# Mutating a minibinder against a head-tail adaptor protein

The target was a head-tail adaptor protein from the Rhizobium/Agrobacterium group. Its binding site was an arginine-rich surface of strands and loops, with a tryptophan and a short helical segment.

Target sequence: MVFDPGELRVRLELERPVSVADGQGGEVVSFVSLGGLWGRIEPVAAVSVETGGLRQSTVTHEIVVRQRSDLVSGMRFVKEGRRFLVRAVHDPDEGGRYLVCRCLEEGR

Starting minibinder, 73 residues: INLPGVEVRPLDGGDYHLIMPRARAQELDERIAKRPDVDPVNFYDDPSVPRPDYVISDKLTEKEARAALALLQ

The predicted pose of the binder on its target:
Amino acid sequence: MVFDPGELRVRLELERPVSVADGQGGEVVSFVSLGGLWGRIEPVAAVSVETGGLRQSTVTHEIVVRQRSDLVSGMRFVKEGRRFLVRAVHDPDEGGRYLVCRCLEEGR
Amino acid sequence: INLPGVEVRPLDGGDYHLIMPRARAQELDERIAKRPDVDPVNFYDDPSVPRPDYVISDKLTEKEARAALALLQ
Repeated sequence: MVFDPGELRVRLELERPVSVADGQGGEVVSFVSLGGLWGRIEPVAAVSVETGGLRQSTVTHEIVVRQRSDLVSGMRFVKEGRRFLVRAVHDPDEGGRYLVCRCLEEGR
Repeated sequence: INLPGVEVRPLDGGDYHLIMPRARAQELDERIAKRPDVDPVNFYDDPSVPRPDYVISDKLTEKEARAALALLQ
């Protein structure tokens, strides 16, 4: 698989989940921005799985970015208020230069 | 290739990181947005750069690093 870095021209924001103490012994989960980045986003055919007799989509988009060590499943991308939960991350050619993120758009 | 506040960090294998203040990286982002012929470069915070308000680039080939520096000049 060959990627052209010149095709990574969509501006995105990457966020990571954090647990924040509430001051009462409990925690809340929030997201913090890791900043903007360039990438590519494309819709994909809905990937459906059957759980308990129901079909559920698990991936709606693929987002391609350059390799970075901090990008893992559980993070999310944001584009103009649309949120994309990262479900899986892989290096498409094991070349150490790109990551493909399989994402589920949150909401409908 | 000698830009004030911009560090070029070579890697094994002939690749590079660029390290610069966040404001300089933002300037580069704006110039990249106006130059569709230039490959985009990302910057991020990283523990290997313990200076406040400095960011590190993607791993870049020499060609990519030179293009980014030229655009920022």

At the outset, the binder's first helix and the following loop lay against target R9, R11 and W38, while acidic binder residues paired with target R11, R66 and R97. All structures and outcomes here came from computation, not from laboratory measurement. Each mutant was compared with the parent sequence, meaning the best design up to that point.

## 1. L60→S

Binder L60, in a loop, only grazed target R66 and R97. Serine here gave a far poorer predicted binder, and leucine was retained. The mutant could not be placed on the target with confidence. Such faint contacts hardly explained the loss, although leucine may have supported the binder's own fold.

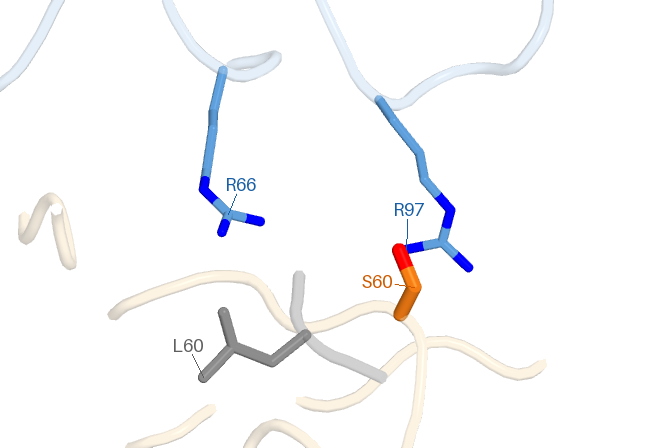
L60→S laid onto the parent's pose near target R66 and R97, with the old side chain gray, the new one orange and target residues blue. Only one of the repeated predictions is pictured each time, with dashes for its possible hydrogen bonds; the discussion ignores those that don't recur across predictions.

## 2. D45→V

The binder's loop residue D45 had no consistent contact with the target. With valine, the modelled interaction was essentially unchanged, and the parent sequence stood. Valine found no partner either, which probably explained why exchanging a charge for a hydrophobic group mattered so little.

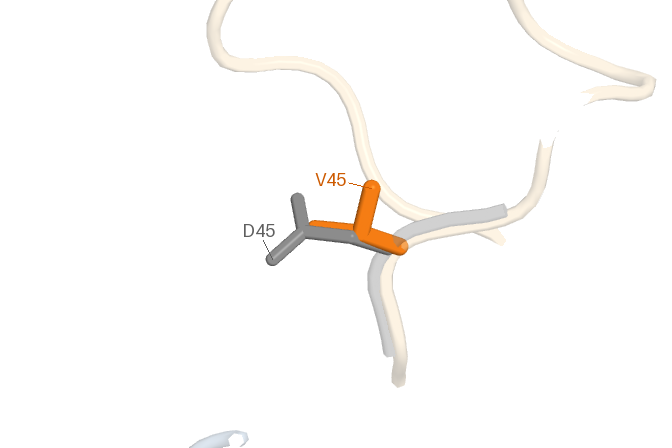
D45→V, with no target residue close enough to be drawn.

## 3. D15→N

D15, on the binder's second strand, formed a salt bridge with target R97. The mutant performed about as well as the parent sequence in silico and was not adopted. The neutral amide lost the bridge. Elsewhere, binder D29 gained packing against target R11, and binder P40 lost a backbone hydrogen bond to target R66. The bridge apparently contributed little on balance.

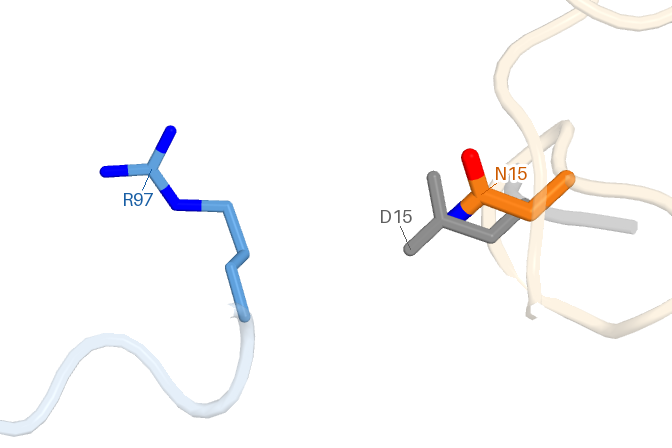
D15→N beside target R97.

## 4. I1→Q

I1, at the binder's amino terminus, made no lasting contact with the target. Glutamine produced a better predicted binder, and the mutation was carried forward. Q1 did not engage the target either, so the contacts left the gain unexplained.

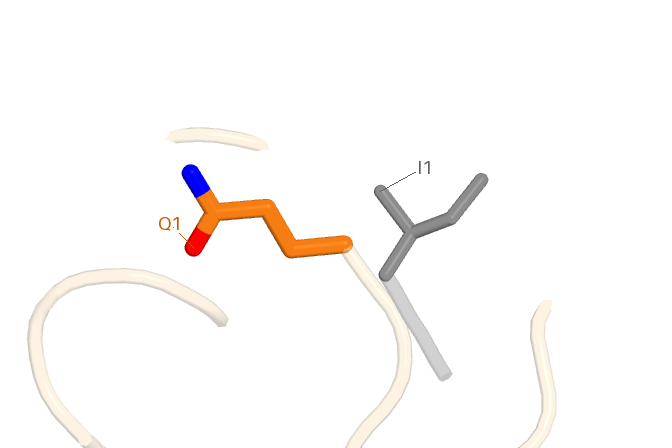
I1→Q, with no target residue near enough to show.

## 5. D39→A

Binder D39 rested against target P5 and G6 and hydrogen-bonded to the G6 backbone, although this loop position put it near the like charge of target D4. The modelled interaction became weaker with alanine, so aspartate stayed. A39 kept only the contact with P5. Losing the hold on G6 probably cost more than any relief from repulsion repaid.

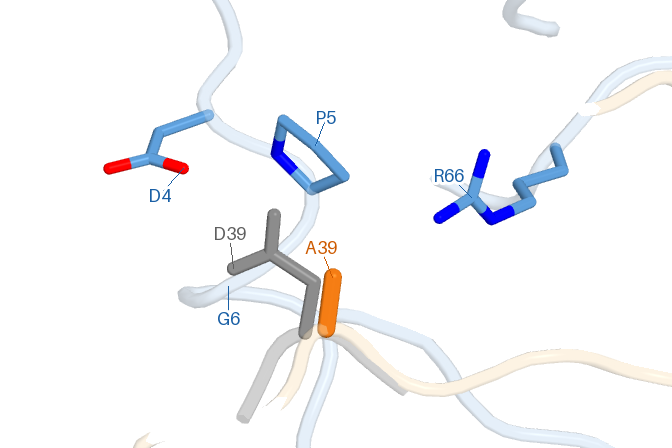
D39→A with target D4, P5, G6 and R66.

## 6. R35→V

In the parent sequence, the backbone of binder loop residue R35 hydrogen-bonded to target R9. The valine mutant underperformed in silico and was set aside. V35 merely brushed R9. A side chain can influence a backbone contact, and β-branched valine may have favored a loop shape unsuited to this one.

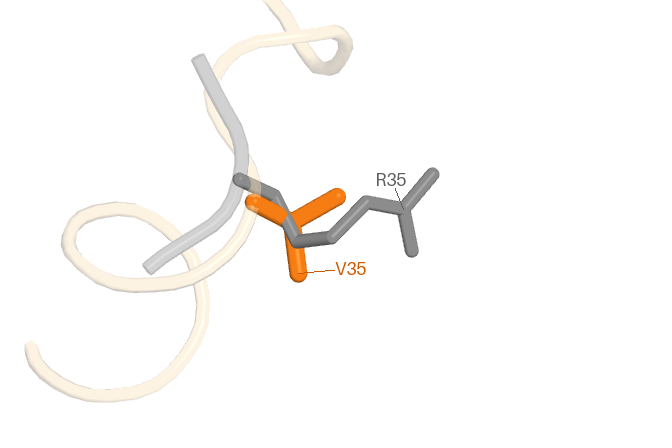
R35→V, with no target residue within drawing range.

## 7. D58→E

D58, in a binder loop, lay against target R66 and formed a salt bridge with it. The glutamate mutant was expected to be a weaker binder and was not kept. Both the packing and the bridge survived, so no lost contact accounted for the result. The longer, more flexible side chain may have fitted less comfortably.

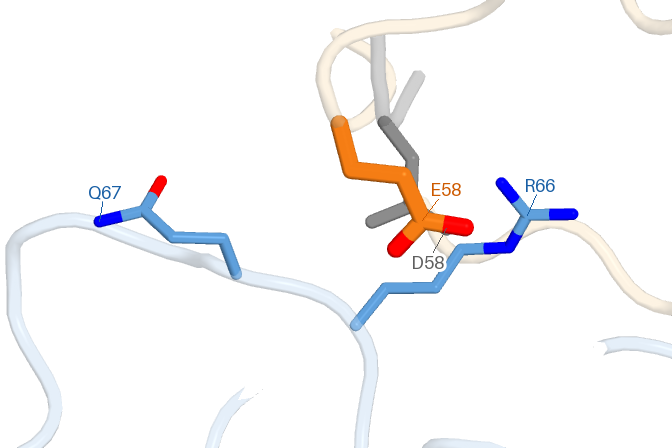
D58→E beside target R66 and Q67.

## 8. D39→Q

Binder D39, close to target D4, touched target P5 and G6 and bonded to the G6 backbone. Glutamine made a poorer predicted binder, leaving the parent sequence unchanged. Q39 contacted only P5. Target R66 also lost its hydrogen bond to the binder's P40 backbone and its salt bridge to binder D58, while gaining a bond to the binder's K59 backbone. As with alanine, removing the charge apparently did not compensate for releasing G6.

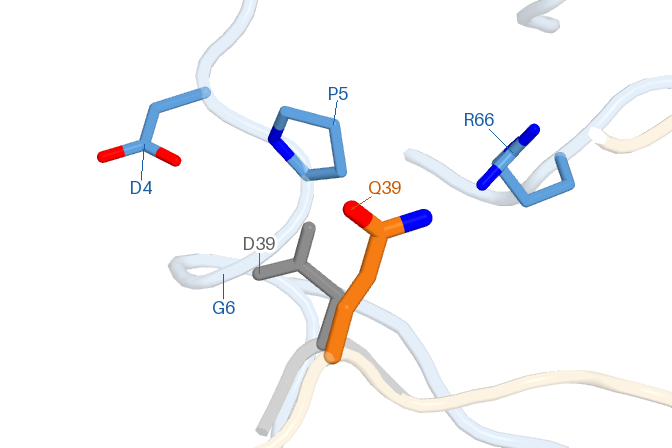
D39→Q with target D4, P5, G6 and R66.

## 9. E64→L

From the binder's second helix, E64 made a salt bridge with target R66. Leucine weakened the modelled interaction greatly and was discarded. L64 settled against target P5 instead, and binder D39 lost its packing with target G6. A hydrophobic contact seemed a poor substitute for pairing with the arginine.

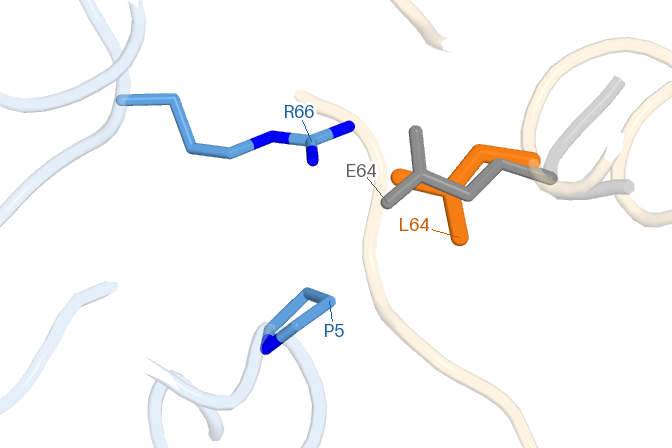
E64→L with target P5 and R66.

## 10. I32→P

I32, in the binder's first helix, leaned on target W38 and hydrogen-bonded through its backbone to target R9. In silico, the proline mutant underperformed, and isoleucine remained. Both contacts persisted, and binder P36 gained a backbone bond to R9, but binder A33 and N42 no longer packed against W38. Proline, which lacks a backbone amide hydrogen, may have distorted the helix and shifted nearby residues.

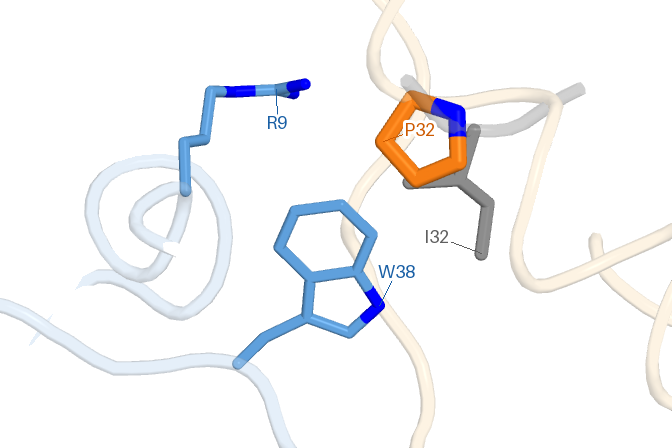
I32→P beside target R9 and W38.

## 11. N42→D

The binder's loop residue N42 sat against target L37 and W38 and hydrogen-bonded to the W38 backbone. Aspartate yielded a poorer predicted binder and was not retained. D42 preserved these contacts and even added a salt bridge with target R11. Stripping water from a charge beside hydrophobic residues may have cost more than the bridge returned.

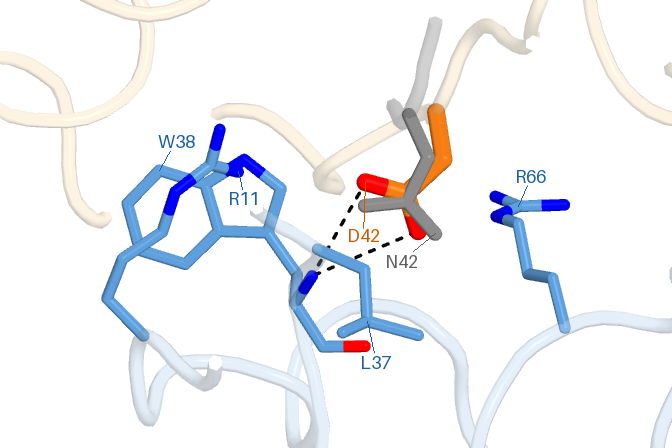
N42→D with target R11, L37, W38 and R66.

## 12. N42→V

Valine next replaced binder N42, which contacted target L37 and W38 and bonded to the latter's backbone. This mutant was expected to be a much weaker binder and was dropped. No reliable binding arrangement emerged. Valine's side chain cannot form hydrogen bonds, and its branching may also have crowded the target strand.

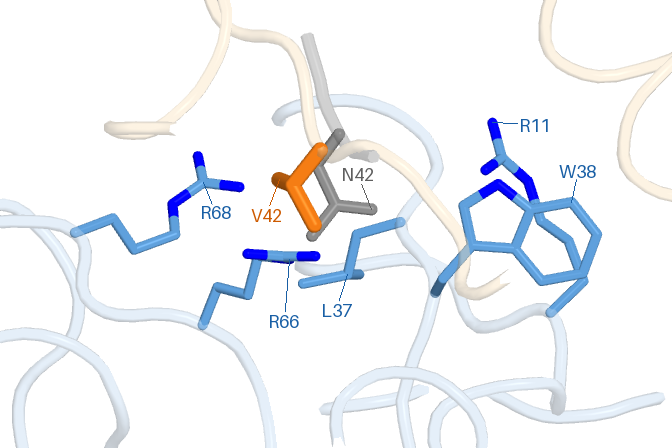
N42→V laid onto the parent's pose, with target R11, L37, W38, R66 and R68.

## 13. N42→S

Binder N42, with the same packing and hydrogen bond at target L37 and W38, was changed to serine. The mutant outperformed the parent sequence in silico and replaced it, carrying I1→Q/N42→S. S42 kept the L37 contact and the bond to the W38 backbone, although neither it nor binder A33 now packed against W38. Together, the substitutions suggested that a small, neutral hydrogen-bonding group suited this position.

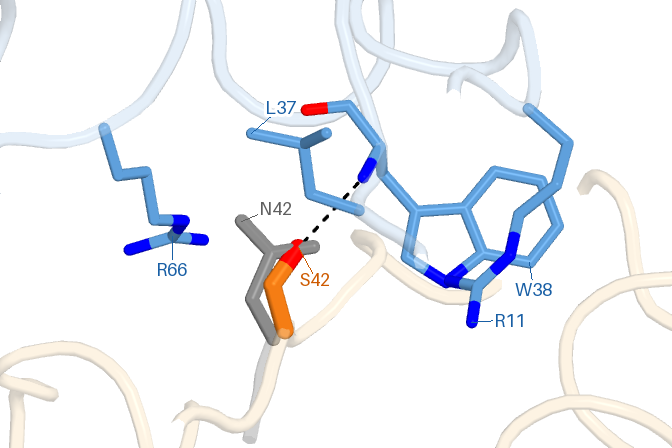
N42→S with target R11, L37, W38 and R66.

## 14. D58→S

Binder D58 still held target R66 through packing and a salt bridge. With serine, the modelled interaction grew stronger, and I1→Q/N42→S/D58→S became the parent sequence. S58 gave up the bridge but stayed against R66 and hydrogen-bonded to the backbone of target Q67. Further hydrogen bonds linked binder Y44 to the target's S69 backbone, binder D46 to target S69, and binder K59 to the target's G95 backbone. A shorter side chain may have let the loops settle closer, consistent with the setback from the longer glutamate.

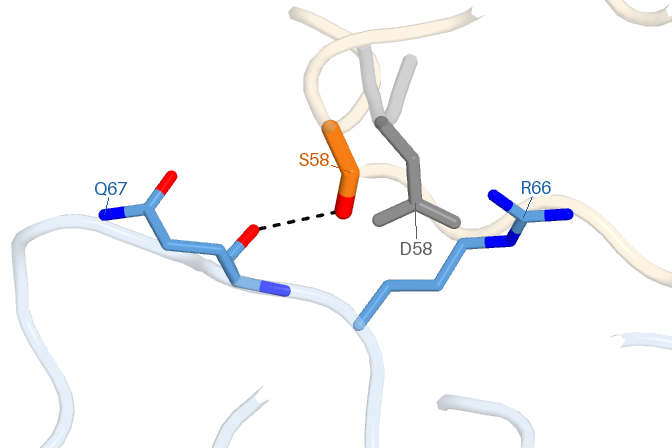
D58→S beside target R66 and Q67.

## 15. P40→D

Binder loop residue P40 nestled among target G6, R9 and W38, with its backbone hydrogen-bonded to target R66. The aspartate mutant was a far poorer predicted binder, so proline stayed. D40 kept the W38 and R66 contacts and bonded to the W38 backbone, but lost G6 and R9. Binder Y44 gained packing with target D70, and binder K59 a backbone bond to R66. However, binder D29 lost its packing with target R11 and its hydrogen bond to W38, and binder I32 lost its bond to R9. The rigid, nonpolar ring probably both filled this space and positioned the preceding helix.

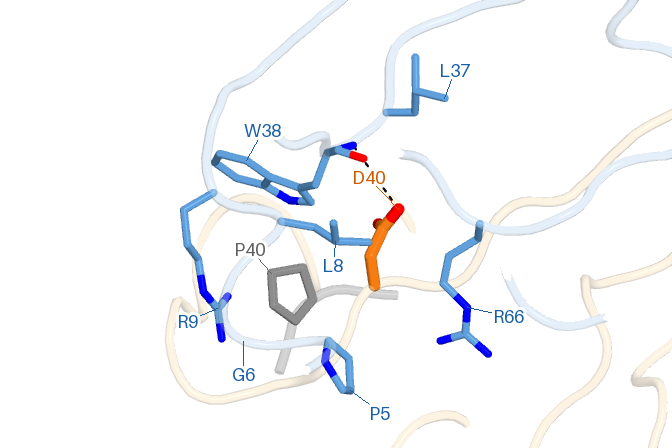
P40→D among target P5, G6, L8, R9, L37, W38 and R66.

## 16. E64→L

Binder E64, still salt-bridged to target R66, was changed to leucine in the updated parent sequence. The mutant underperformed by a wide margin in silico, and glutamate was retained. This time the complex could not be modelled with confidence. With serine at binder position 58, the mutation removed the remaining salt bridge to R66, a likely anchor.

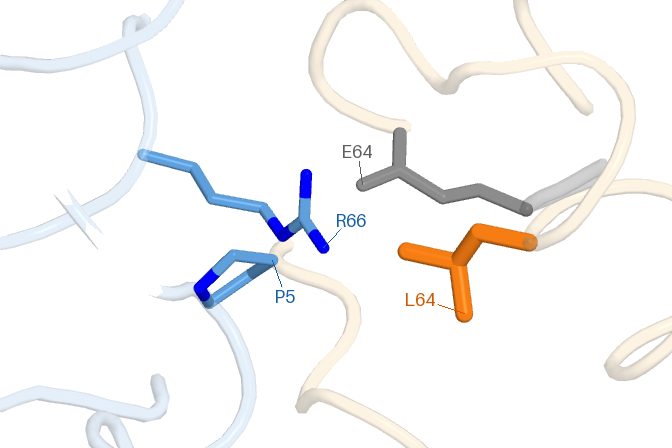
E64→L laid onto the parent's pose, with target P5 and R66.

## What the target wanted from a binder

The best design was I1→Q/N42→S/D58→S, a far better predicted binder than the starting design, with a confidently modelled interface.

Final sequence: QNLPGVEVRPLDGGDYHLIMPRARAQELDERIAKRPDVDPVSFYDDPSVPRPDYVISSKLTEKEARAALALLQ

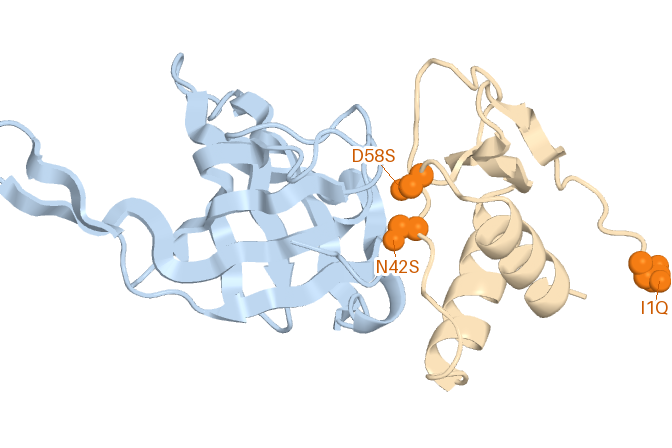
The final complex, with the target pale blue, the binder pale orange and the side chains of I1→Q/N42→S/D58→S as orange spheres.

The predictions favored a binder loop fitted closely to the target, with aspartate at 39 bonding to target G6 and proline at 40 against target G6, R9 and W38. They also favored glutamate at 64 to pair with target R66, and small, neutral serines at 42 and 58 to bond with the target backbone. Binder I32 and the unmutated D29 held the first helix against target R9, R11 and W38. Leucine at 60 and glutamine at 1 were preferred despite little or no target contact, whereas positions 15 and 45 tolerated the substitutions tried.

The changes to avoid, according to the predictions, were proline at binder position 32, valine at 35 or 42, aspartate at 40 or 42, alanine or glutamine at 39, a longer acid at 58, serine at 60 and leucine at 64. Even on this arginine-rich surface, negative charge appeared useful only at particular positions, and elsewhere close fit and hydrogen bonds to the target backbone seemed to count for more.